The target is VSH-1 associated protein 2 from Brachyspira pilosicoli, or possibly one domain of it. The site is a largely nonpolar surface of strands and loops, bordered by polar residues, and the binder is a 125-residue nanobody.

Target sequence: MVHGNIIKQGLYSDSTNPVKAGMPVAIKNVDGKGVIVPYSVTDNAFIGVAIEDTIVYDESVEGAKNYTPSVSYEGQIDCIAGGALTIGDKVKPTENGFEKDEDGTATVGVVLKGAAKKGDWATVLFI

Starting binder: DVQLVESGGGLVNPGGSLRLSCAASGRTSSIAYSGWFRQAPGKEREFVVAIFSGGVTLDAVSLEGRFTISRDNAKNTVYLQINSLRPEDTAVYYCASRTNTEGGFVFRPRFYDYWGQGTLVTVSS

Folding the sequences together gives this model.
Amino acid sequence: MVHGNIIKQGLYSDSTNPVKAGMPVAIKNVDGKGVIVPYSVTDNAFIGVAIEDTIVYDESVEGAKNYTPSVSYEGQIDCIAGGALTIGDKVKPTENGFEKDEDGTATVGVVLKGAAKKGDWATVLFI
Amino acid sequence: DVQLVESGGGLVNPGGSLRLSCAASGRTSSIAYSGWFRQAPGKEREFVVAIFSGGVTLDAVSLEGRFTISRDNAKNTVYLQINSLRPEDTAVYYCASRTNTEGGFVFRPRFYDYWGQGTLVTVSS
């Protein structure tokens, strides 16, 4: 169950650099606008987990619309694991999802439900 | 390396407005983002709003857009405009900054490197 704040207003999406549900996201400045992009460990701060995909609309279809994905940063959130995760592991965001934070210097949450391998879903309590 | 000094706190009536200032000095060019946090008596320090060096802002959705951050680069000063004040907004307000975006989490106090002393905002009941 997801509880907490969701960032929706004042942000944009980029159909050429989409985010996927369960993955960590960041904000990139594009011409003064905050654009939700996939998280990168360099030059971007972690802001939360995408709870839905960026909608990539087909520009050839009249009336297609572009949705800015919702982002959650608080509570218990289902996330994509970047590797194997076990209950109680401290995790950090990476380009592959959420991975065990071995040295504890970048911890954003603790695993409540583990994952067997990269790409599996885990549940993280964000702290 | 960075010093932050808040000012502008005080006593205000419900429904009123207040503008807080956070003057930065030292290595201010290294600041990646700045934010405002607040701490009510007996509660944890909570995120209010942040501004990135490029001008993008984020605010806490629970505060219903009543809190607006802005920046004057010429004065190295970040502002917090608080509108439609309510008694539950009574808190010590802190300015904070981070000089390194790698591995940061903008909504959490522990990822901010420098902090001001705080300025008290009291909303009469």
């Amino acid at each position: 169950m997801v509880h907490g704040n969701i960032i929706k207003q004042g942000l944009y999406s980029d159909s050429t650099n989409p985010v996927k549900a369960g993955m960590p996201v960041a904000i990139k400045n594009v011409d003064g606008k905050g654009v939700i992009v996939p998280y990168s460990v360099t030059d971007n701060a972690f802001i939360g987990v995408a709870i839905e995909d960026t909608i990539v609309y087909d520009e050839s279809v009249e009336g297609a619309k572009n949705y800015t994905p919702s982002v959650s940063y608080e509570g218990q959130i289902d996330c994509i694991a970047g590797g194997a995760l076990t209950i109680g592991d401290k995790v950090k965001p990476t380009e592959n999802g959420f991975e065990k934070d071995e040295d504890g210097t970048a911890t954003v949450g603790v695993v409540l439900k583990g994952a067997a391998k990269k790409g599996d879903w885990a549940t993280v309590l964000f702290i | 390396d960075v010093q932050l000094v808040e000012s502008g706190g005080g006593l205000v009536n419900p429904g009123g407005s207040l503008r807080l200032s956070c003057a930065a000095s030292g290595r201010t060019s290294s600041i990646a983002y700045s934010g405002w946090f607040r701490q009510a008596p007996g509660k944890e320090r909570e995120f209010v709003v942040a501004i990135f060096s490029g001008g993008v802002t984020l605010d806490a959705v629970s505060l219903e857009g009543r809190f607006t951050i802005s920046r004057d680069n010429a004065k190295n000063t970040v502002y917090l405009q608080i509108n439609s004040l309510r008694p539950e907004d009574t808190a010590v307000y802190y300015c904070a900054s981070r000089t390194n975006t790698e591995g940061g989490f903008v909504f959490r106090p522990r990822f901010y490197d420098y902090w001001g002393q705080g300025t008290l905002v009291t909303v009469s009941s």

Residues are numbered sequentially along each chain, not by an antibody scheme. All structures and outcomes here are computed predictions, untested by experiment.

At the start, the binder's CDR2 lies against target I27, N29 and G34, while CDR3 pairs with the backbone of target F46 and reaches the C-terminal I127. Each design alters the reference, the best binder so far, and is compared with it. Because changes come in groups, their individual effects can only be inferred.

The first design is F52I/V56T/F107W. F52 grazes target A45, V56 rests on target I27, N29 and G34, and F107 sits among target I7, I47 and Y73. With these changes, predicted binding weakens sharply. No reliable pose emerges; tryptophan may be too large for its nonpolar niche.

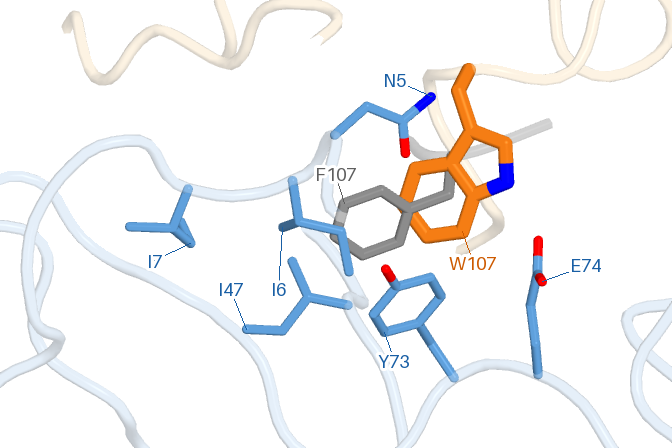
F107W near target I7, I47 and Y73, with the old side chain gray, the new one orange and target residues blue. Each close-up shows one of several predicted models, with close polar atoms joined by dashes; some don't hold up in repeat predictions, and the text doesn't count them.

In V56N/T101R/F105I, V56 is replaced along with T101, which brushes target D43 to A45, and F105, which lies against target F46, Y73, V108 and F126. From what the model says, this likely diminishes binding greatly. The complex is not placed with confidence. Isoleucine probably cannot cover the surface that the ring does, and asparagine makes a nonpolar contact polar.

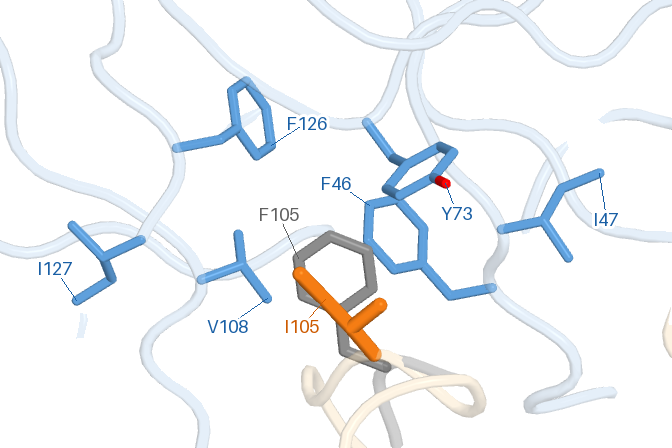
F105I beside target F46, Y73, V108 and F126.

Y33V/G54H/L58Y alters Y33, on target A45, G54, whose backbone hydrogen-bonds to target N29, and L58, on target I27. Should these changes be made, recognition is expected to deteriorate badly. No dependable pose results, perhaps because the added bulk crowds CDR2.

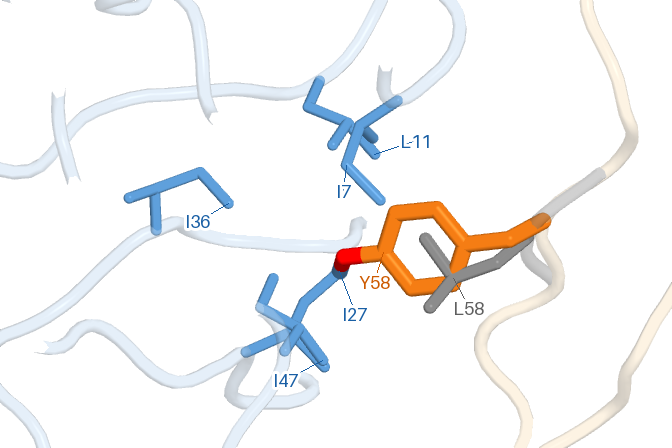
L58Y near target I7, L11, I27 and I47.

T57F/F107M replaces T57, which has no steady contact, and the ring among target I7, I47 and Y73. Applied to this binder, the pair is predicted to be beneficial. M107 keeps those neighbors, while F57 only grazes target Q9. Binder F52 now settles on target I27, and binder V106 on target A45. Flexible methionine may let the surfaces fit more closely while staying nonpolar. This design becomes the reference.

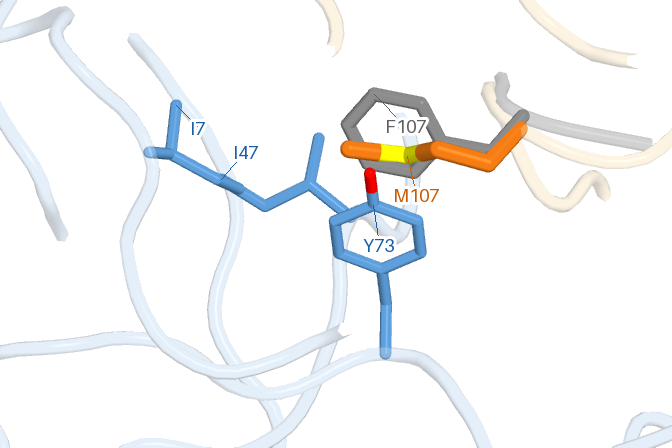
F107M among target I7, I47 and Y73.

Next comes S53D/F57L/V106I. S53 and F57 lightly touch target N29 and Q9, respectively; V106 rests on target A45 and I47 and shares a backbone hydrogen bond with target F46. This form is predicted to grip the target less tightly. I106 keeps the same contacts, D53 presses on target N29, and L57 skims target L11 and I27. Binder F105 gains target I47, but binder L58 loses target I7, which may account for the decline.

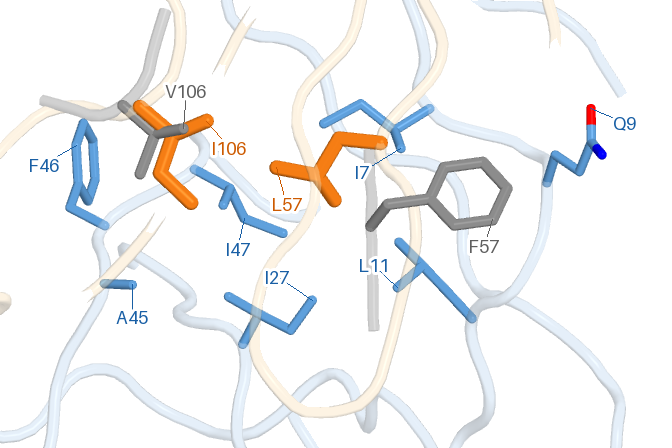
V106I and F57L with target I7, Q9, L11, I27 and A45 to I47.

S53A/R108K changes S53, at the edge of target N29, and R108, which hydrogen-bonds to the backbone of target Y73 and I127. With this pair, predicted binding holds about steady. A53 makes no lasting contact, and K108 stays against target I127 without the hydrogen bonds. New backbone bonds from binder D59 and V61 to target K8 and I6 may compensate. The reference stays.

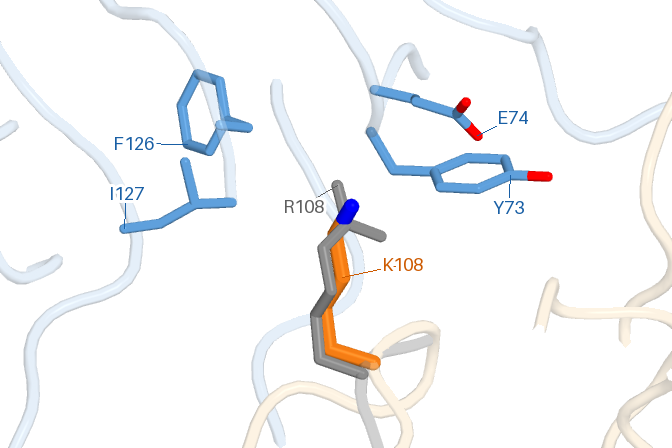
R108K near target Y73, E74, F126 and I127.

G104M/V106K/F111W involves G104, just touching target F46, V106, on target A45 and I47, and F111, skimming target A106 to V108. The model suggests that this greatly diminishes binding, and it finds no trustworthy pose. Where the two backbones run close together, there is probably little room for long side chains or a buried charge.

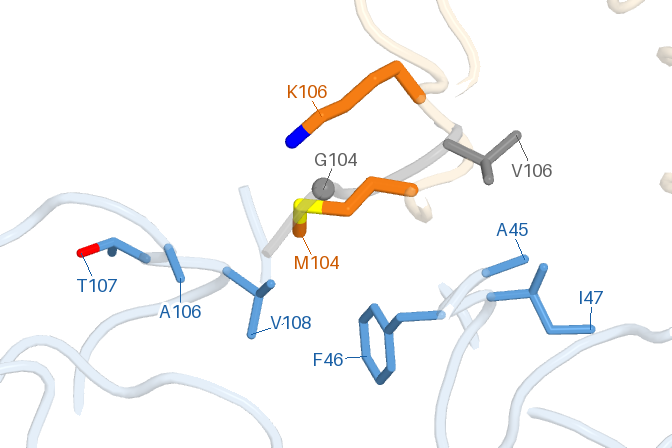
G104M and V106K beside target A45 to I47 and A106 to V108.

In the reference, L58 contacts target I7, Q9, I27 and I47, and R108 and R110 both hydrogen-bond to the backbone of target I127. Should L58G/R108G/R110Y be made, predicted recognition deteriorates severely. No firm pose remains, plausibly because a nonpolar anchor and both arginines disappear together.

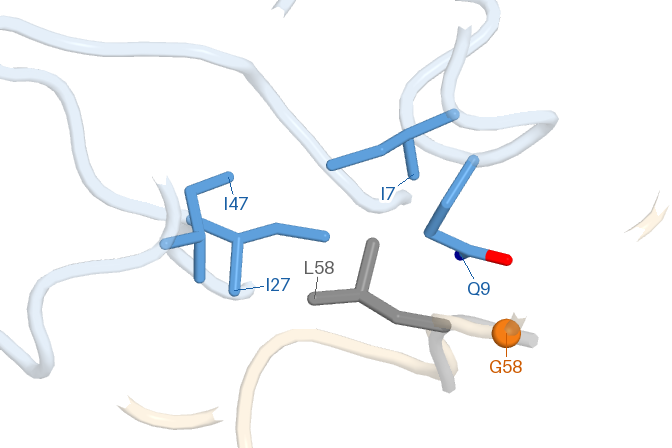
L58G, laid onto the reference pose, with target I7, Q9, I27 and I47.

T101V/G103Y/V106A changes T101, loosely beside target T42 to A45, G103, barely reaching target Y39, V41 and A106, and V106, on target A45 and I47. Applied to the reference, it is predicted to benefit binding. V101 lies against target D43, N44 and A45, and Y103 spreads over target V41, K92 and A106, whereas binder A106 only grazes target F46. In CDR2, G54 hydrogen-bonds to target N29 again and L58 gains target L11. The added packing apparently outweighs the losses, which include binder F105 on target F126 and binder M107 on target I7. This design is the new reference.

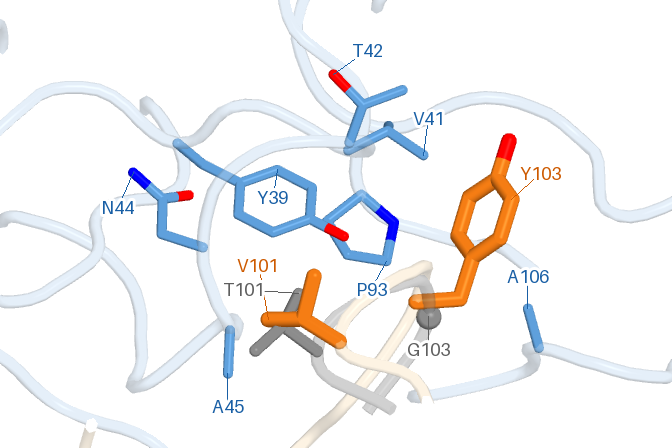
T101V and G103Y with target Y39, V41, T42, N44, A45, P93 and A106.

F52M/L58W/M107Y acts on one nonpolar patch: F52 touches target I27, L58 target I7, L11, I27 and I47, and M107 target I47 and Y73. This form is expected to grip far less tightly. Its placement is uncertain, and two larger aromatics may overfill the space around target I47.

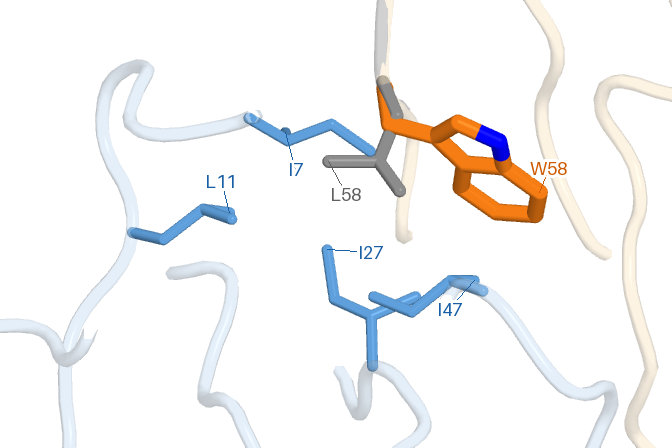
L58W, laid onto the reference pose, with target I7, L11, I27 and I47.

F52Y/Y103D/M107P replaces F52, on target I27, Y103, on target V41, K92 and A106, and M107, on target I47 and Y73. With these changes, predicted binding falls steeply, leaving no convincing pose. Aspartate gives up the ring's broad surface, and proline may distort CDR3.

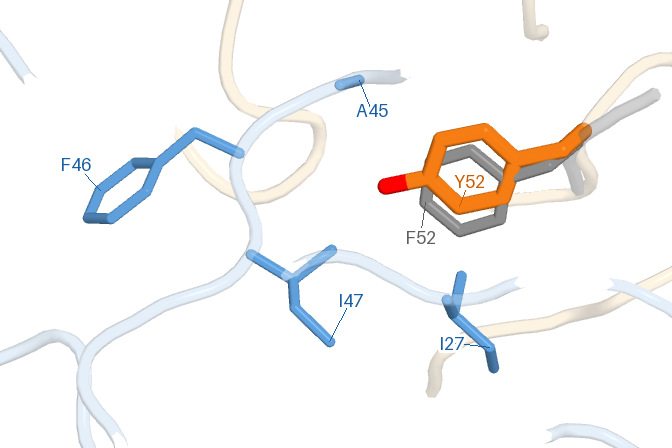
F52Y, laid onto the reference pose, near target I27, A45, F46 and I47.

F52L/V101T changes the ring on target I27 and restores the original threonine where valine meets target D43 to A45. According to the model, binding likely diminishes greatly, and no pose is well supported. Since earlier references tolerate T101, suspicion falls on leucine, which may not fill the ring's place, though the two are not separated.

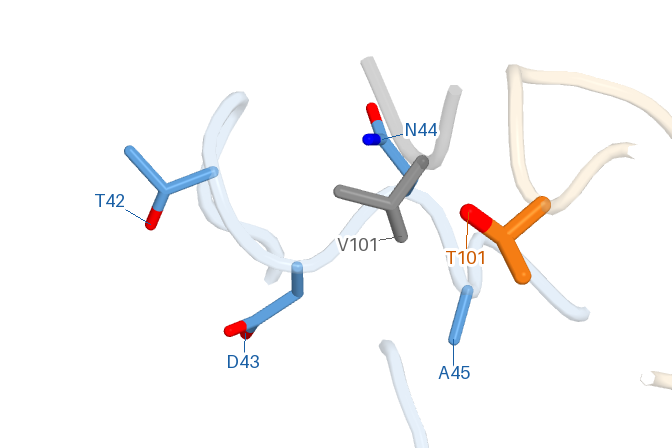
V101T beside target T42, D43, N44 and A45.

F52P/V101Q/Y103W alters the same two positions, plus the tyrosine over target V41, K92 and A106. Should it be made, recognition is predicted to deteriorate greatly. The binder finds no settled position. Proline may disturb CDR2 as well as remove the ring, while the larger CDR3 residues may fit poorly.

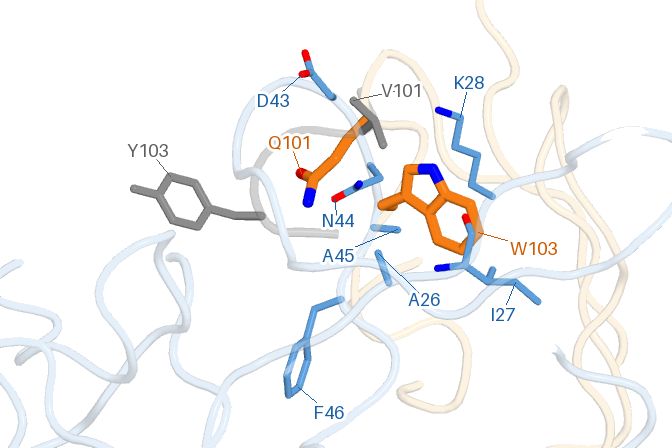
Y103W and V101Q, laid onto the reference pose, with target A26 to K28 and D43 to F46.

S53D/V56I/Y103W changes S53, grazing target N29, V56, on target I27, N29 and G34, and Y103, on target V41, K92 and A106. The combination is predicted to be strongly detrimental. D53 still barely reaches target N29, I56 adds target K33, and W103 trades target V41 and K92 for Y39, N44, F46 and P93. Binder Y33 and F52 lose their packing and G54 its hydrogen bond, suggesting that the added bulk unseats its surroundings.

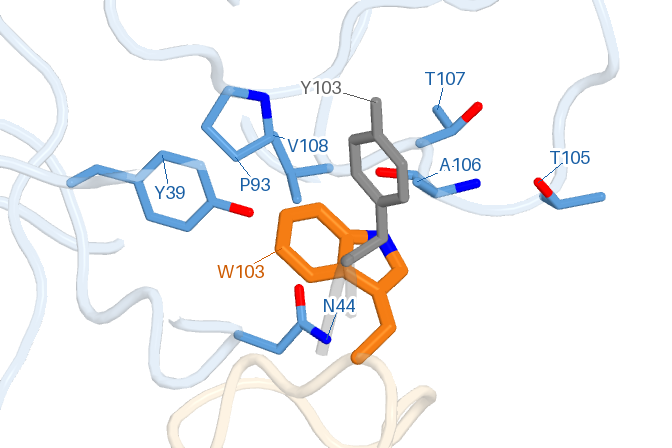
Y103W among target Y39, N44, P93 and T105 to V108.

In V56Q/D59N/F111H, the outgoing residues are V56, on target I27, N29 and G34, D59, brushing target Q9, and F111, on target A106. This form is predicted to hold the target far less tightly. The pose shifts: Q56 meets target I27 and A45, N59 grazes target I7 and Q9, and H111 hydrogen-bonds to the backbone of target I127. Binder G54 loses its bond to target N29. Long, polar glutamine seems ill suited to the valine's place.

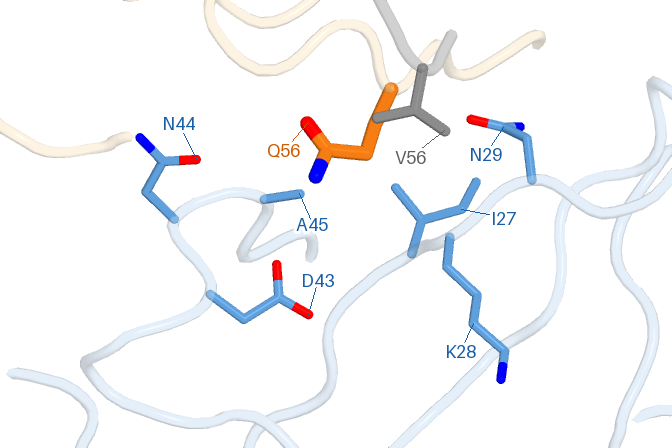
V56Q near target I27 to N29 and D43 to A45, with the old binder laid onto the new pose.

F52L/E102P/M107P replaces F52, on target I27, E102, on target T42, and M107, on target I47 and Y73. With this set, computed binding weakens drastically and no credible pose appears. Two prolines probably constrain CDR3 in the stretch that must follow the target backbone.

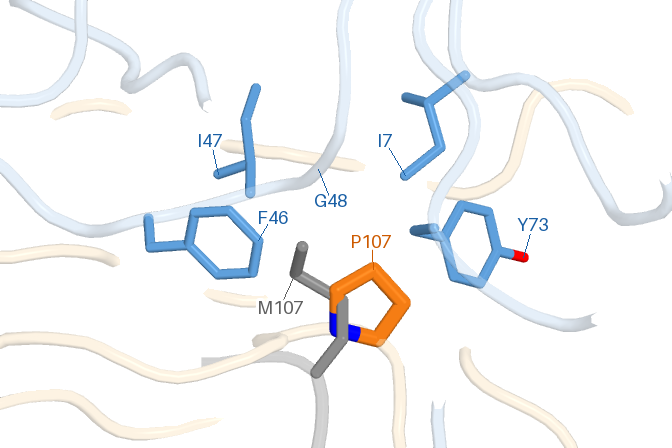
M107P near target I7, F46, I47, G48 and Y73.

V56T/Y103L changes the valine on target I27, N29 and G34 and the tyrosine on target V41, K92 and A106. The model indicates that binding likely diminishes greatly. T56 keeps the same neighbors but brings a hydroxyl among them. L103 keeps target A106 and exchanges the others for target Y39, F46 and P93. Binder V101 leaves target D43 and N44, and binder Y33 leaves target A45, so this edge may be seated less well despite gains elsewhere.

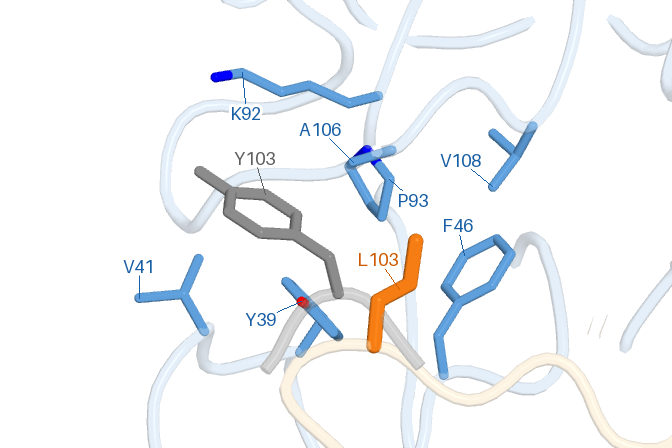
Y103L with target Y39, V41, F46, K92, P93, A106 and V108.

F57G/L58Y/Y103Q replaces F57, skimming target I27, L58, on target I7, L11, I27 and I47, and Y103, on target V41, K92 and A106. Should these changes be made, recognition is expected to deteriorate greatly. G57 makes no steady contact, Y58 loses target L11, and Q103 retains only target A106. Thinner packing on both loops is the likely cause.

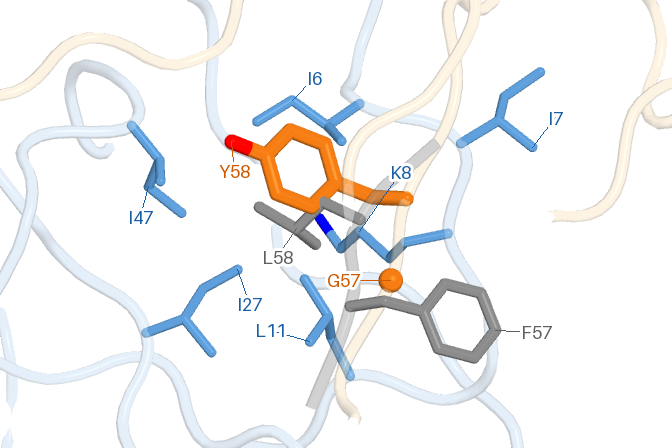
L58Y and F57G near target I6, I7, K8, L11, I27 and I47.

The best design overall carries T57F/T101V/G103Y/V106A/F107M. It is predicted to bind far better than the starting nanobody, although its modelled interface is only moderately certain.

Final binder: DVQLVESGGGLVNPGGSLRLSCAASGRTSSIAYSGWFRQAPGKEREFVVAIFSGGVFLDAVSLEGRFTISRDNAKNTVYLQINSLRPEDTAVYYCASRTNVEYGFAMRPRFYDYWGQGTLVTVSS

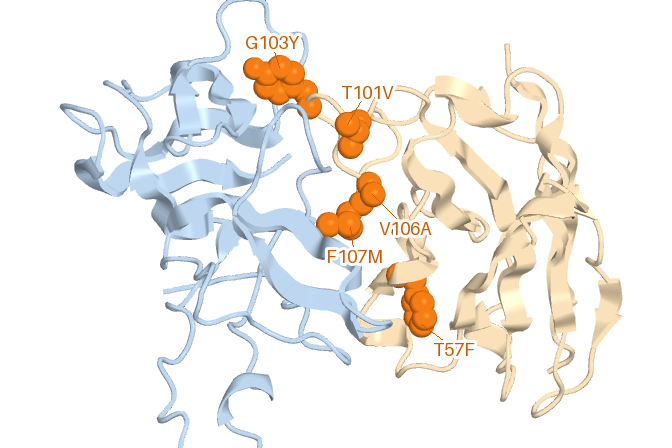
The final complex, with the target pale blue, the binder pale orange and side chains that differ from the start as orange spheres.

The predictions favor a binder that covers the nonpolar surface around target I7, I27 and I47 without crowding it. That means phenylalanine at binder position 52, compact valine at 56, leucine at 58 and methionine at 107. F57 accompanies an improvement, but its slight contact does not explain why.

In CDR3, they favor valine at 101 against target D43 to A45, tyrosine at 103 across target V41, K92 and A106, and phenylalanine at 105 against target F46, Y73 and V108. Small residues at 104 and 106 suit the close approach to the backbone of target F46. Binder R108 and R110 hydrogen-bond to the target's C-terminal backbone, and R108 also forms a salt bridge with target E74, although a design with lysine at 108 fares about as well as its reference.

The predictions disfavor replacing F52 or V56, exchanging Y103 once it is in place, putting aromatics or glycine at 58, and introducing prolines or rings larger than phenylalanine at 107. Since no change is tested alone, these preferences are most persuasive where they recur in different combinations.